User: The target is DNA mismatch repair protein MutT from Thalassospira.

Target sequence: MAGPIFGTPRMGQSYNVQDCVYAVIKRENGDVAVARTPKGIVLLGGGVEDGESERDALYREAYEESGYRAHILSRLGFASQYVNNAAKDRFRLKRATFFLCELTEKIGPPVDQDHELLWLPYKEAHESLIRPFHRWALEFVR

Starting binder: SIDEFLKEYVERIMKAKPEEVGKVMKEFIEEIEKYGKEKKKKYVRAFIRHLVKVDVDELLELKKANPDAFEEFFEYLRKVL

Folding the sequences together gives this model.
Amino acid sequence: MAGPIFGTPRMGQSYNVQDCVYAVIKRENGDVAVARTPKGIVLLGGGVEDGESERDALYREAYEESGYRAHILSRLGFASQYVNNAAKDRFRLKRATFFLCELTEKIGPPVDQDHELLWLPYKEAHESLIRPFHRWALEFVR
Amino acid sequence: SIDEFLKEYVERIMKAKPEEVGKVMKEFIEEIEKYGKEKKKKYVRAFIRHLVKVDVDELLELKKANPDAFEEFFEYLRKVL
């Protein structure tokens, strides 16, 4: 089913569709897991590979970006966002499923060099997330 | 398929005798070093997809028995991605 759409497509611009998954993670003290990247603060997650299920993609991305095994508790919803990266000539419509998750065992060091796991209080995480559809998803655990 | 191939490699690591884990990991590295940058990333992602699904207690026990091999291996994965 369609969910909300964030961002504004540029007229005449072709967009590549990217199916994504993201994890909304809140621990008992109220902190939310996010990743610091060169572009800003984002939820853990990323693109679903060809032939990969959404759940497998979520588990893989959680390890790559945090070093942790993840456990999916429930599906929160679906939302899409247009992302314009004119500097890289990259225009994507990200179509994302969001899951409520927890991080469980640390398997090893994260392997995605562009991502640094941070735990932020809910309000700071919400204010810092650079993607509107990530902020929308985080509101499910306010 | 790439997926089935990497699933089998993960299984080989998990079933390897402790003293042979590093050898199996080096064989994997040598195999995927044959490929260009983008294909290596696909192989590493497929490997990770299966690695995160193994029995975690068994994985952590194997890692504890082979700390240098796992450290070198994770450094390789980080280099590729």

All structures and binding outcomes here come from computation rather than experiment.

The first trial is R49->N. Binder R49 lies against target E52 and D56, forming a salt bridge with E52 near the like-charged R60. What happens?

Advisor: Predicted binding is greatly reduced, and the binder has no reliable placement. Short, neutral asparagine cannot keep the salt bridge, which probably matters more than any repulsion from target R60. The starting binder remains the parent sequence.

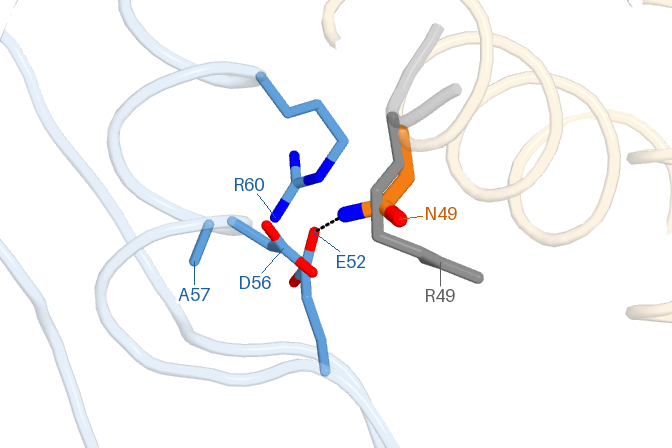
R49->N near target E52, D56 and R60, with the old side chain gray, the new one orange and target residues blue. These views use one predicted model apiece and draw its polar contacts as dashes; a bond that most other predictions lack is treated as absent in the text.

User: What about R45->T/V54->K/R78->Y? Binder R45 pairs with target E49 and rests against R60, V54 grazes target R69, and R78 contacts target V111 and Q113.

Advisor: Computed binding goes down sharply, leaving the pose uncertain. Losing the E49 salt bridge may contribute, but the three effects cannot be separated.

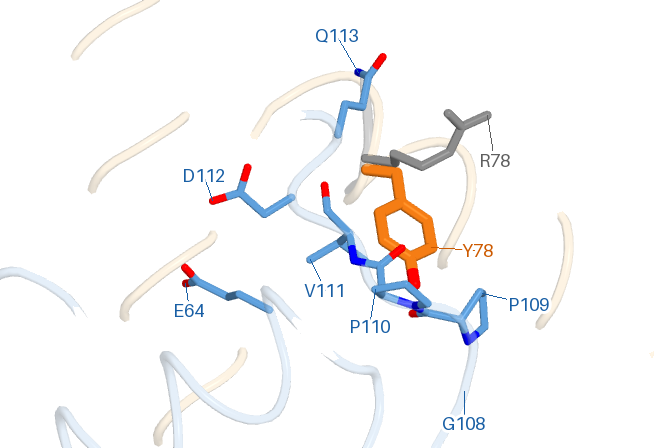
R78->Y overlaid on the parent's pose, near target P110, V111 and Q113.

User: And R45->M alone, replacing the partner of target E49?

Advisor: Predicted binding is weaker. Methionine still touches target E49 and R60, and binder V52 gains contact with target I107, but the salt bridge is gone, which likely explains the loss.

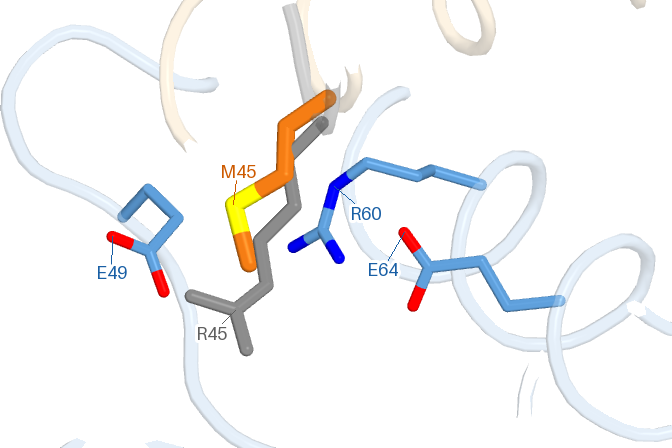
R45->M beside target E49, R60 and E64.

User: Next is I48->L/V54->D/K63->W. Binder I48 sits against target R60, Y63 and E64, V54 brushes target R69, and K63 hydrogen-bonds to the backbone of target I107.

Advisor: Predicted binding is much weaker, with no dependable pose. Bulky tryptophan may disrupt the backbone bond, though either accompanying mutation could also hurt.

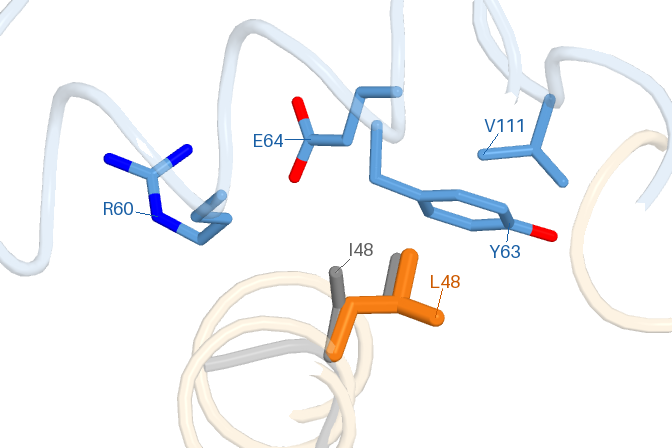
I48->L overlaid on the parent's pose, near target R60, Y63 and E64.

User: How does V52->A/K53->H/V54->R fare? Binder V52 touches target Y59 and Y63, K53 forms a salt bridge with target D56, and V54 skims target R69.

Advisor: Computed binding goes far down, and the binder's position becomes unclear. Less nonpolar contact, a lost ion pair and a positive charge near target R69 are all plausible causes.

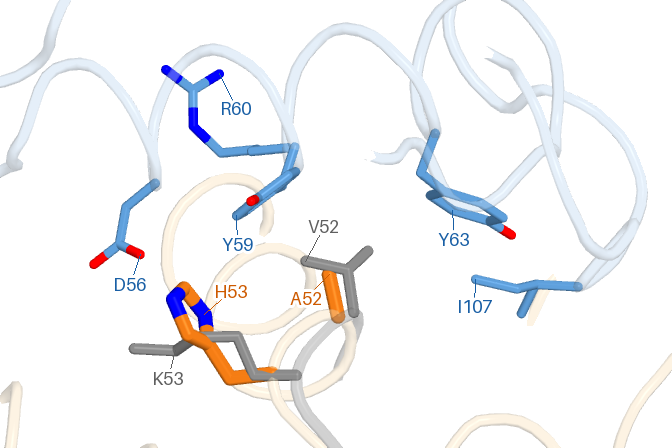
V52->A/K53->H overlaid on the parent's pose, near target D56, Y59 and Y63.

User: What does L51->Y do? Binder L51 has no consistent contact with the target.

Advisor: Predicted binding is greatly improved, and this becomes the parent sequence. Tyrosine lies against target Y63 and I107 and hydrogen-bonds to the I107 backbone, while binder V52 also reaches I107. The longer side chain apparently spans a gap, offering a ring for packing and a hydroxyl for the exposed backbone.

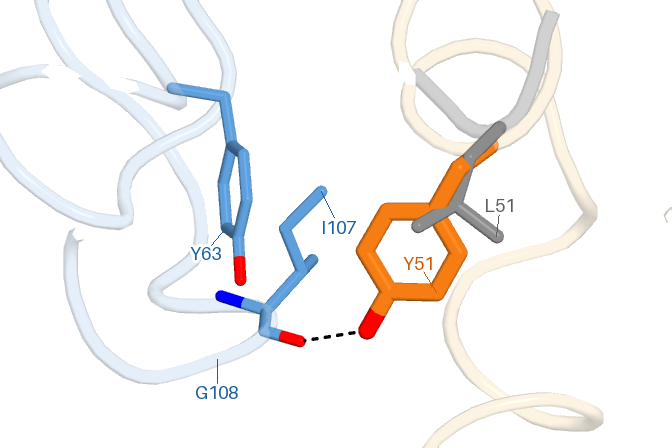
L51->Y beside target Y63, I107 and G108.

User: Then comes I48->M, where the isoleucine meets target R60, Y63 and E64.

Advisor: Against the new parent, predicted binding is much reduced. Methionine keeps target R60 and Y63 but loses E64, and binder K63 loses its bond to target I107. A flexible chain may fill this site less snugly than branched isoleucine.

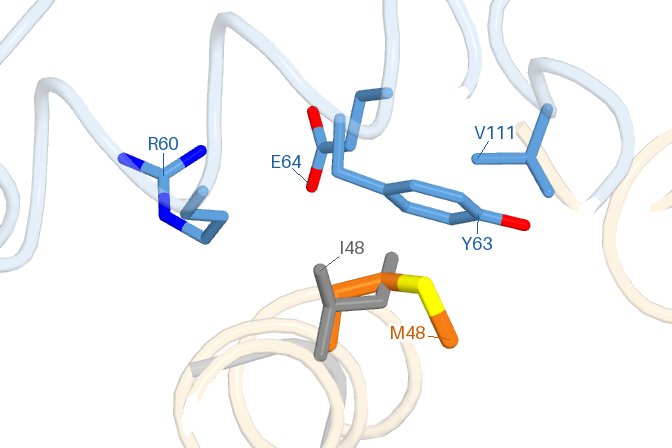
I48->M among target R60, Y63, E64 and V111.

User: R45->K keeps the charge that pairs with target E49. What is the result?

Advisor: Computed binding goes down steeply, and no trustworthy pose emerges. Charge alone seems insufficient, so arginine's reach and broad guanidinium group may matter. The contacts do not explain why methionine costs less.

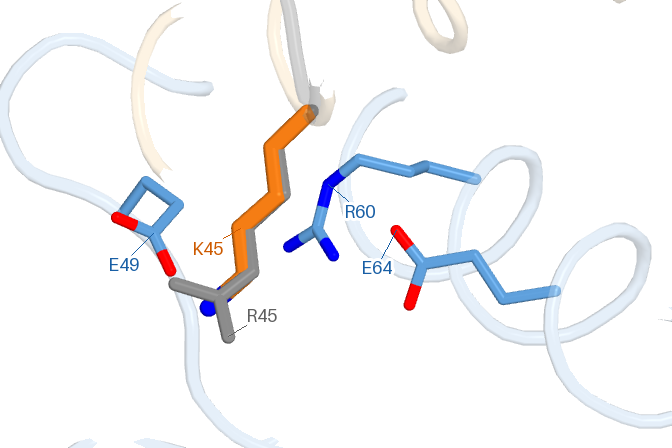
R45->K overlaid on the parent's pose, near target E49 and R60.

User: Consider V54->E/R78->W/K79->S. The backbone of binder V54 now bonds to target R69. Binder R78 touches target V111 and hydrogen-bonds with P110 and Q113, while binder K79 grazes Q113.

Advisor: Predicted binding is far weaker, without a settled pose. Tryptophan may fit poorly along this target loop, but the trial does not isolate it.

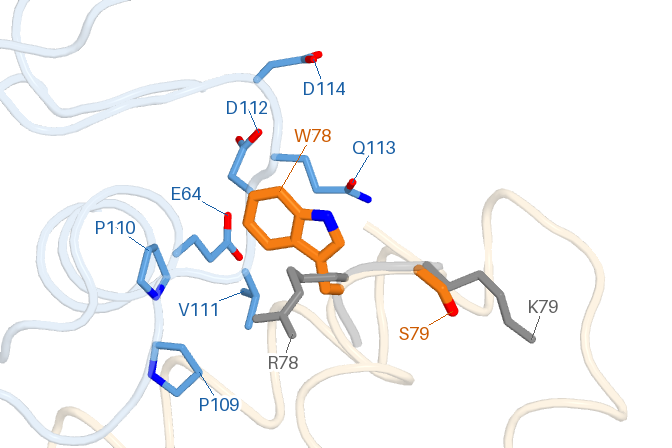
R78->W/K79->S overlaid on the parent's pose, near target P110, V111 and Q113.

User: What about V52->L? The valine contacts target Y59, Y63 and I107, and its backbone bonds to target R69.

Advisor: Computed binding goes down a long way. Leucine keeps all those contacts, while binder F74 shifts from target G108 toward Y63 and V111. The contacts offer no clear explanation, although extra bulk might nudge the helices out of their preferred fit.

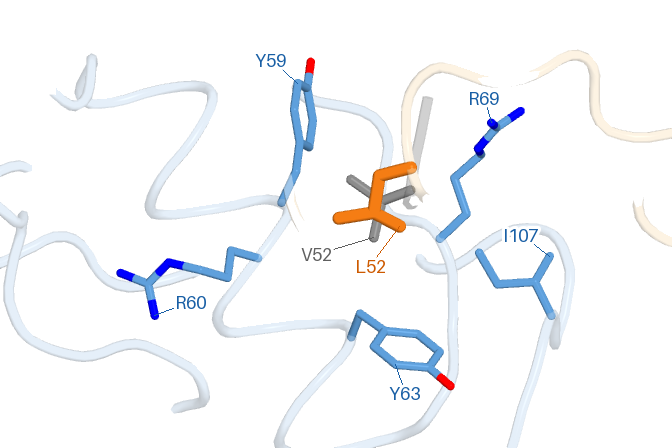
V52->L among target Y59, Y63, R69 and I107.

User: And R49->A, at the arginine touching target E52 and D56?

Advisor: Predicted binding is sharply reduced. Alanine only grazes target E52 and R60. As with asparagine, the likely cost is the missing salt bridge and the packing of a long side chain.

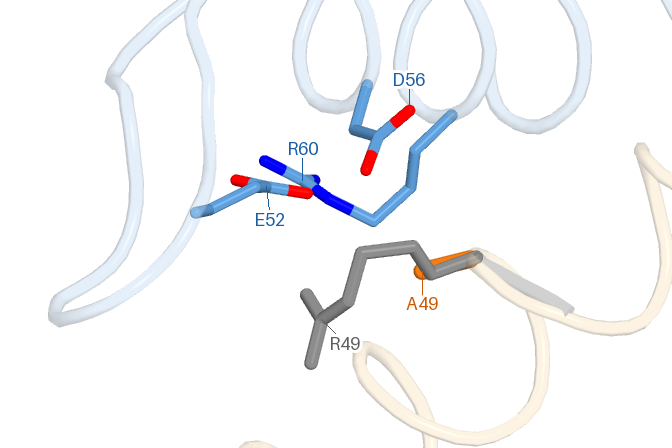
R49->A near target E52, D56 and R60.

User: Next is I48->V/K53->E/K79->T. Binder I48 contacts target R60, Y63 and E64, K53 pairs with target D56, and K79 brushes target Q113.

Advisor: This makes predicted binding much weaker. Valine loses target E64, and glutamate pairs with target R55 but sits near the negative D56. Threonine still brushes Q113, and binder K63 loses its backbone bond to the target. Poorer packing and repulsion may both contribute.

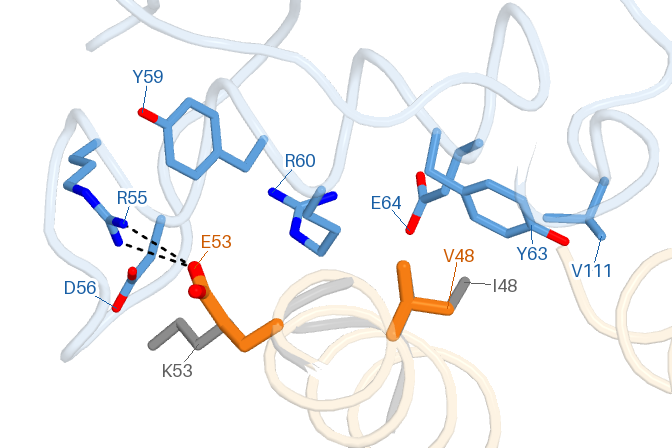
I48->V/K53->E near target R55, D56, R60, Y63 and E64.

User: What happens with D57->E? Binder D57 makes no lasting target contact.

Advisor: Predicted binding is essentially unchanged, and the parent sequence keeps D57. Glutamate makes no lasting contact either, so a swap that preserves the charge probably has little to disturb.

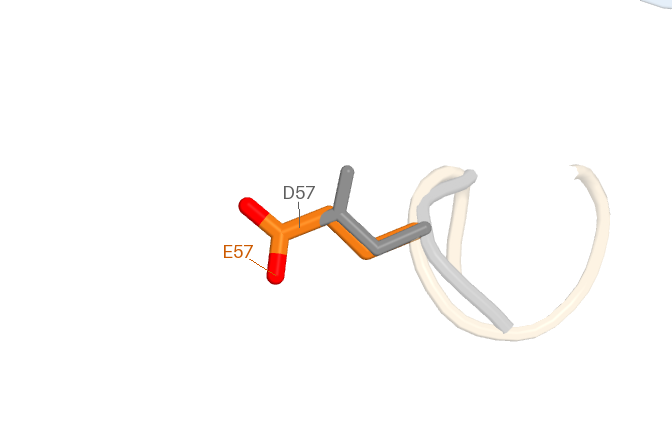
D57->E, with no target residue close enough to be drawn.

User: How about R45->E, where the arginine lies against target E49 and R60?

Advisor: Computed binding goes down heavily, and the binder cannot be placed reliably. Glutamate might attract target R60, but it gives up the salt bridge to E49 and probably repels that residue.

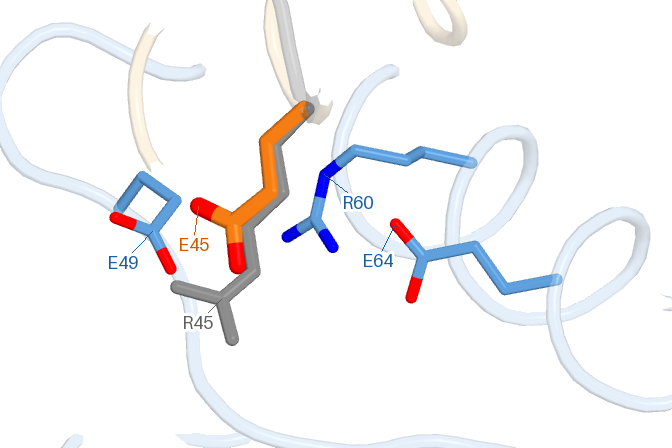
R45->E overlaid on the parent's pose, near target E49, R60 and E64.

User: What does I48->L do by itself, at the contact with target R60, Y63 and E64?

Advisor: Predicted binding is reduced. Leucine retains target Y63 and E64 but loses R60. Since leucine and isoleucine are the same size, the position of the branch appears to matter.

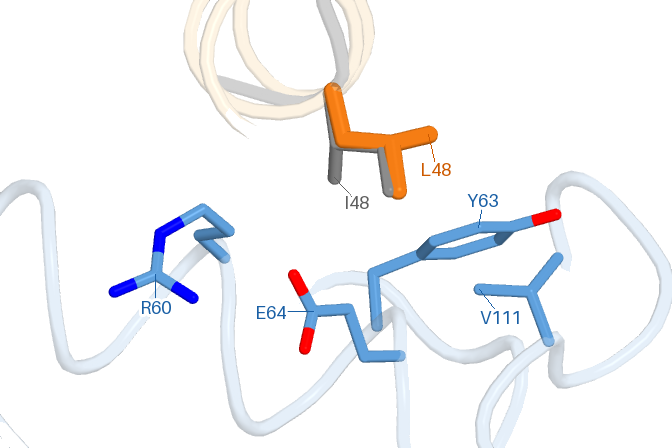
I48->L among target R60, Y63, E64 and V111.

User: And R45->W/R78->Q/L81->A? Binder R45 pairs with target E49, R78 contacts target P110, V111 and Q113, and L81 rests on target E64 and V111.

Advisor: Predicted binding is greatly reduced, with no convincing pose. That fits the other replacements of binder R45, though shortening residues 78 and 81 may also cost contact.

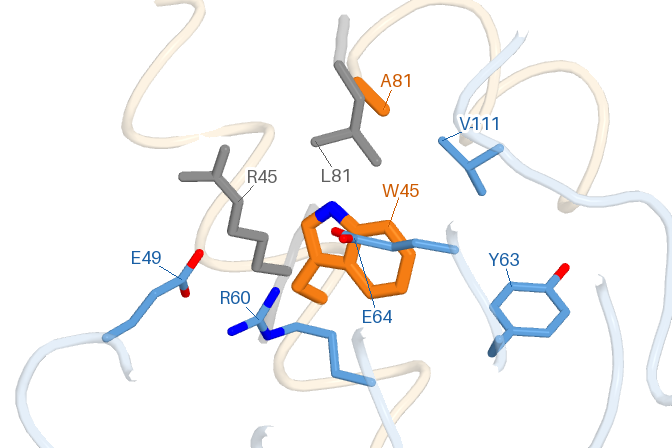
R45->W/L81->A near target E49, R60, E64 and V111.

User: What about R12->K/A65->S/L81->F? Binder R12 and A65 have no stable target contacts, while L81 touches target E64 and V111.

Advisor: Computed binding goes up, and all three mutations enter the parent sequence. Phenylalanine keeps target E64 and V111 and adds D112. Binder I48 gains target V111 and binder F74 trades target G108 for Y63, though binder V52 loses its bond to target R69. The larger ring is a plausible cause, since binder K12 and S65 make no stable contact, but its effect is not isolated.

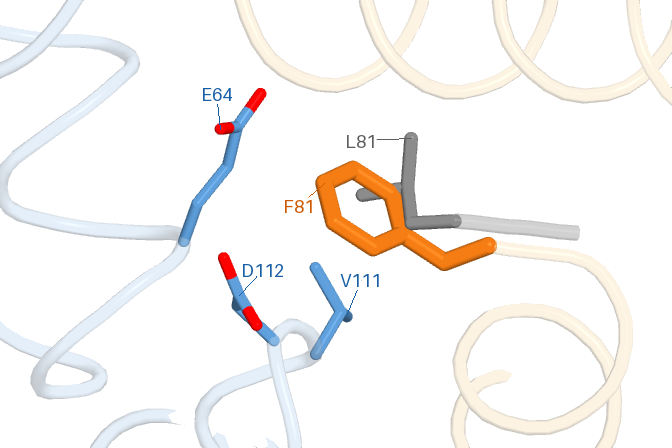
L81->F beside target E64, V111 and D112.

User: Next is R49->P/K53->Y/F81->E. Binder R49 and K53 pair with target E52 and D56, and F81 lies against target E64, V111 and D112.

Advisor: Predicted binding is far weaker and the pose is unresolved, so the parent sequence stays. Neither salt bridge can survive, proline may distort the helix, and glutamate may repel target E64 and D112. Their separate shares are unknown.

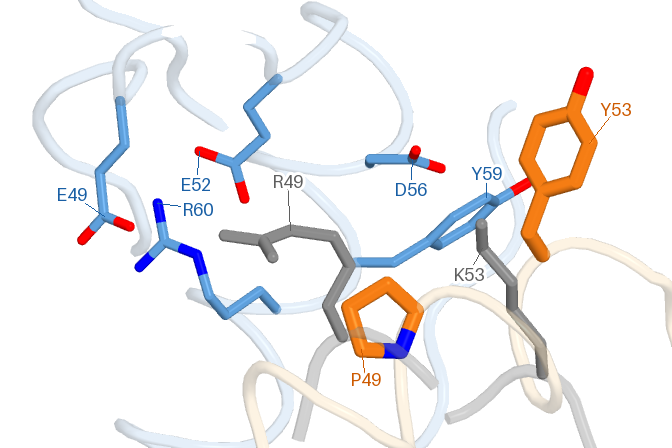
R49->P/K53->Y near target E52, D56, Y59 and R60.

User: Which design is best overall?

Advisor: It carries R12->K/L51->Y/A65->S/L81->F, and its predicted binding is much stronger than the starting binder's, with a confidently modelled interface.

Best sequence: SIDEFLKEYVEKIMKAKPEEVGKVMKEFIEEIEKYGKEKKKKYVRAFIRHYVKVDVDELLELKKSNPDAFEEFFEYLRKVF

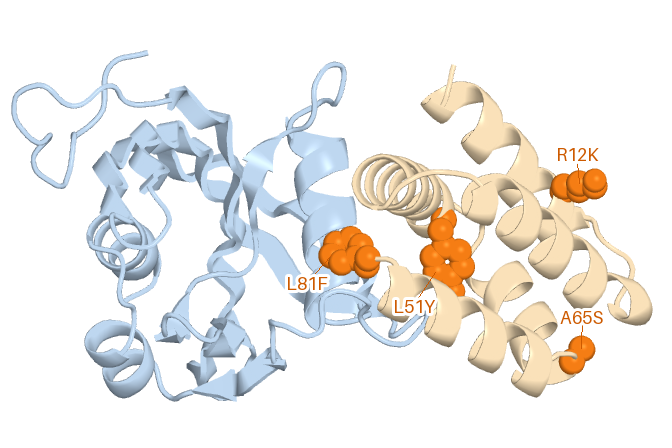
The whole final complex, with the target pale blue, the binder pale orange and side chains that differ from the start as orange spheres.

User: What does this target want from a binder?

Advisor: The predictions favor a helix with long, positive side chains facing the target's acidic residues: binder R45, R49 and K53 opposite target E49, E52 and D56. Arginine beats every replacement tried at 45 and 49, whereas K53 changes only alongside other mutations.

Around target Y63, they favor the beta-branched binder residues I48 and V52, plus a tyrosine at 51 that reaches the backbone of target I107. Binder K63, F74, R78 and F81 line the target loop from I107 to Q113, supplying hydrogen bonds and aromatic packing, though their individual importance is less certain.

The predictions argue against shortening the interface arginines, removing or reversing their charge, and reshaping positions 48 and 52, where even conservative swaps reduce computed binding.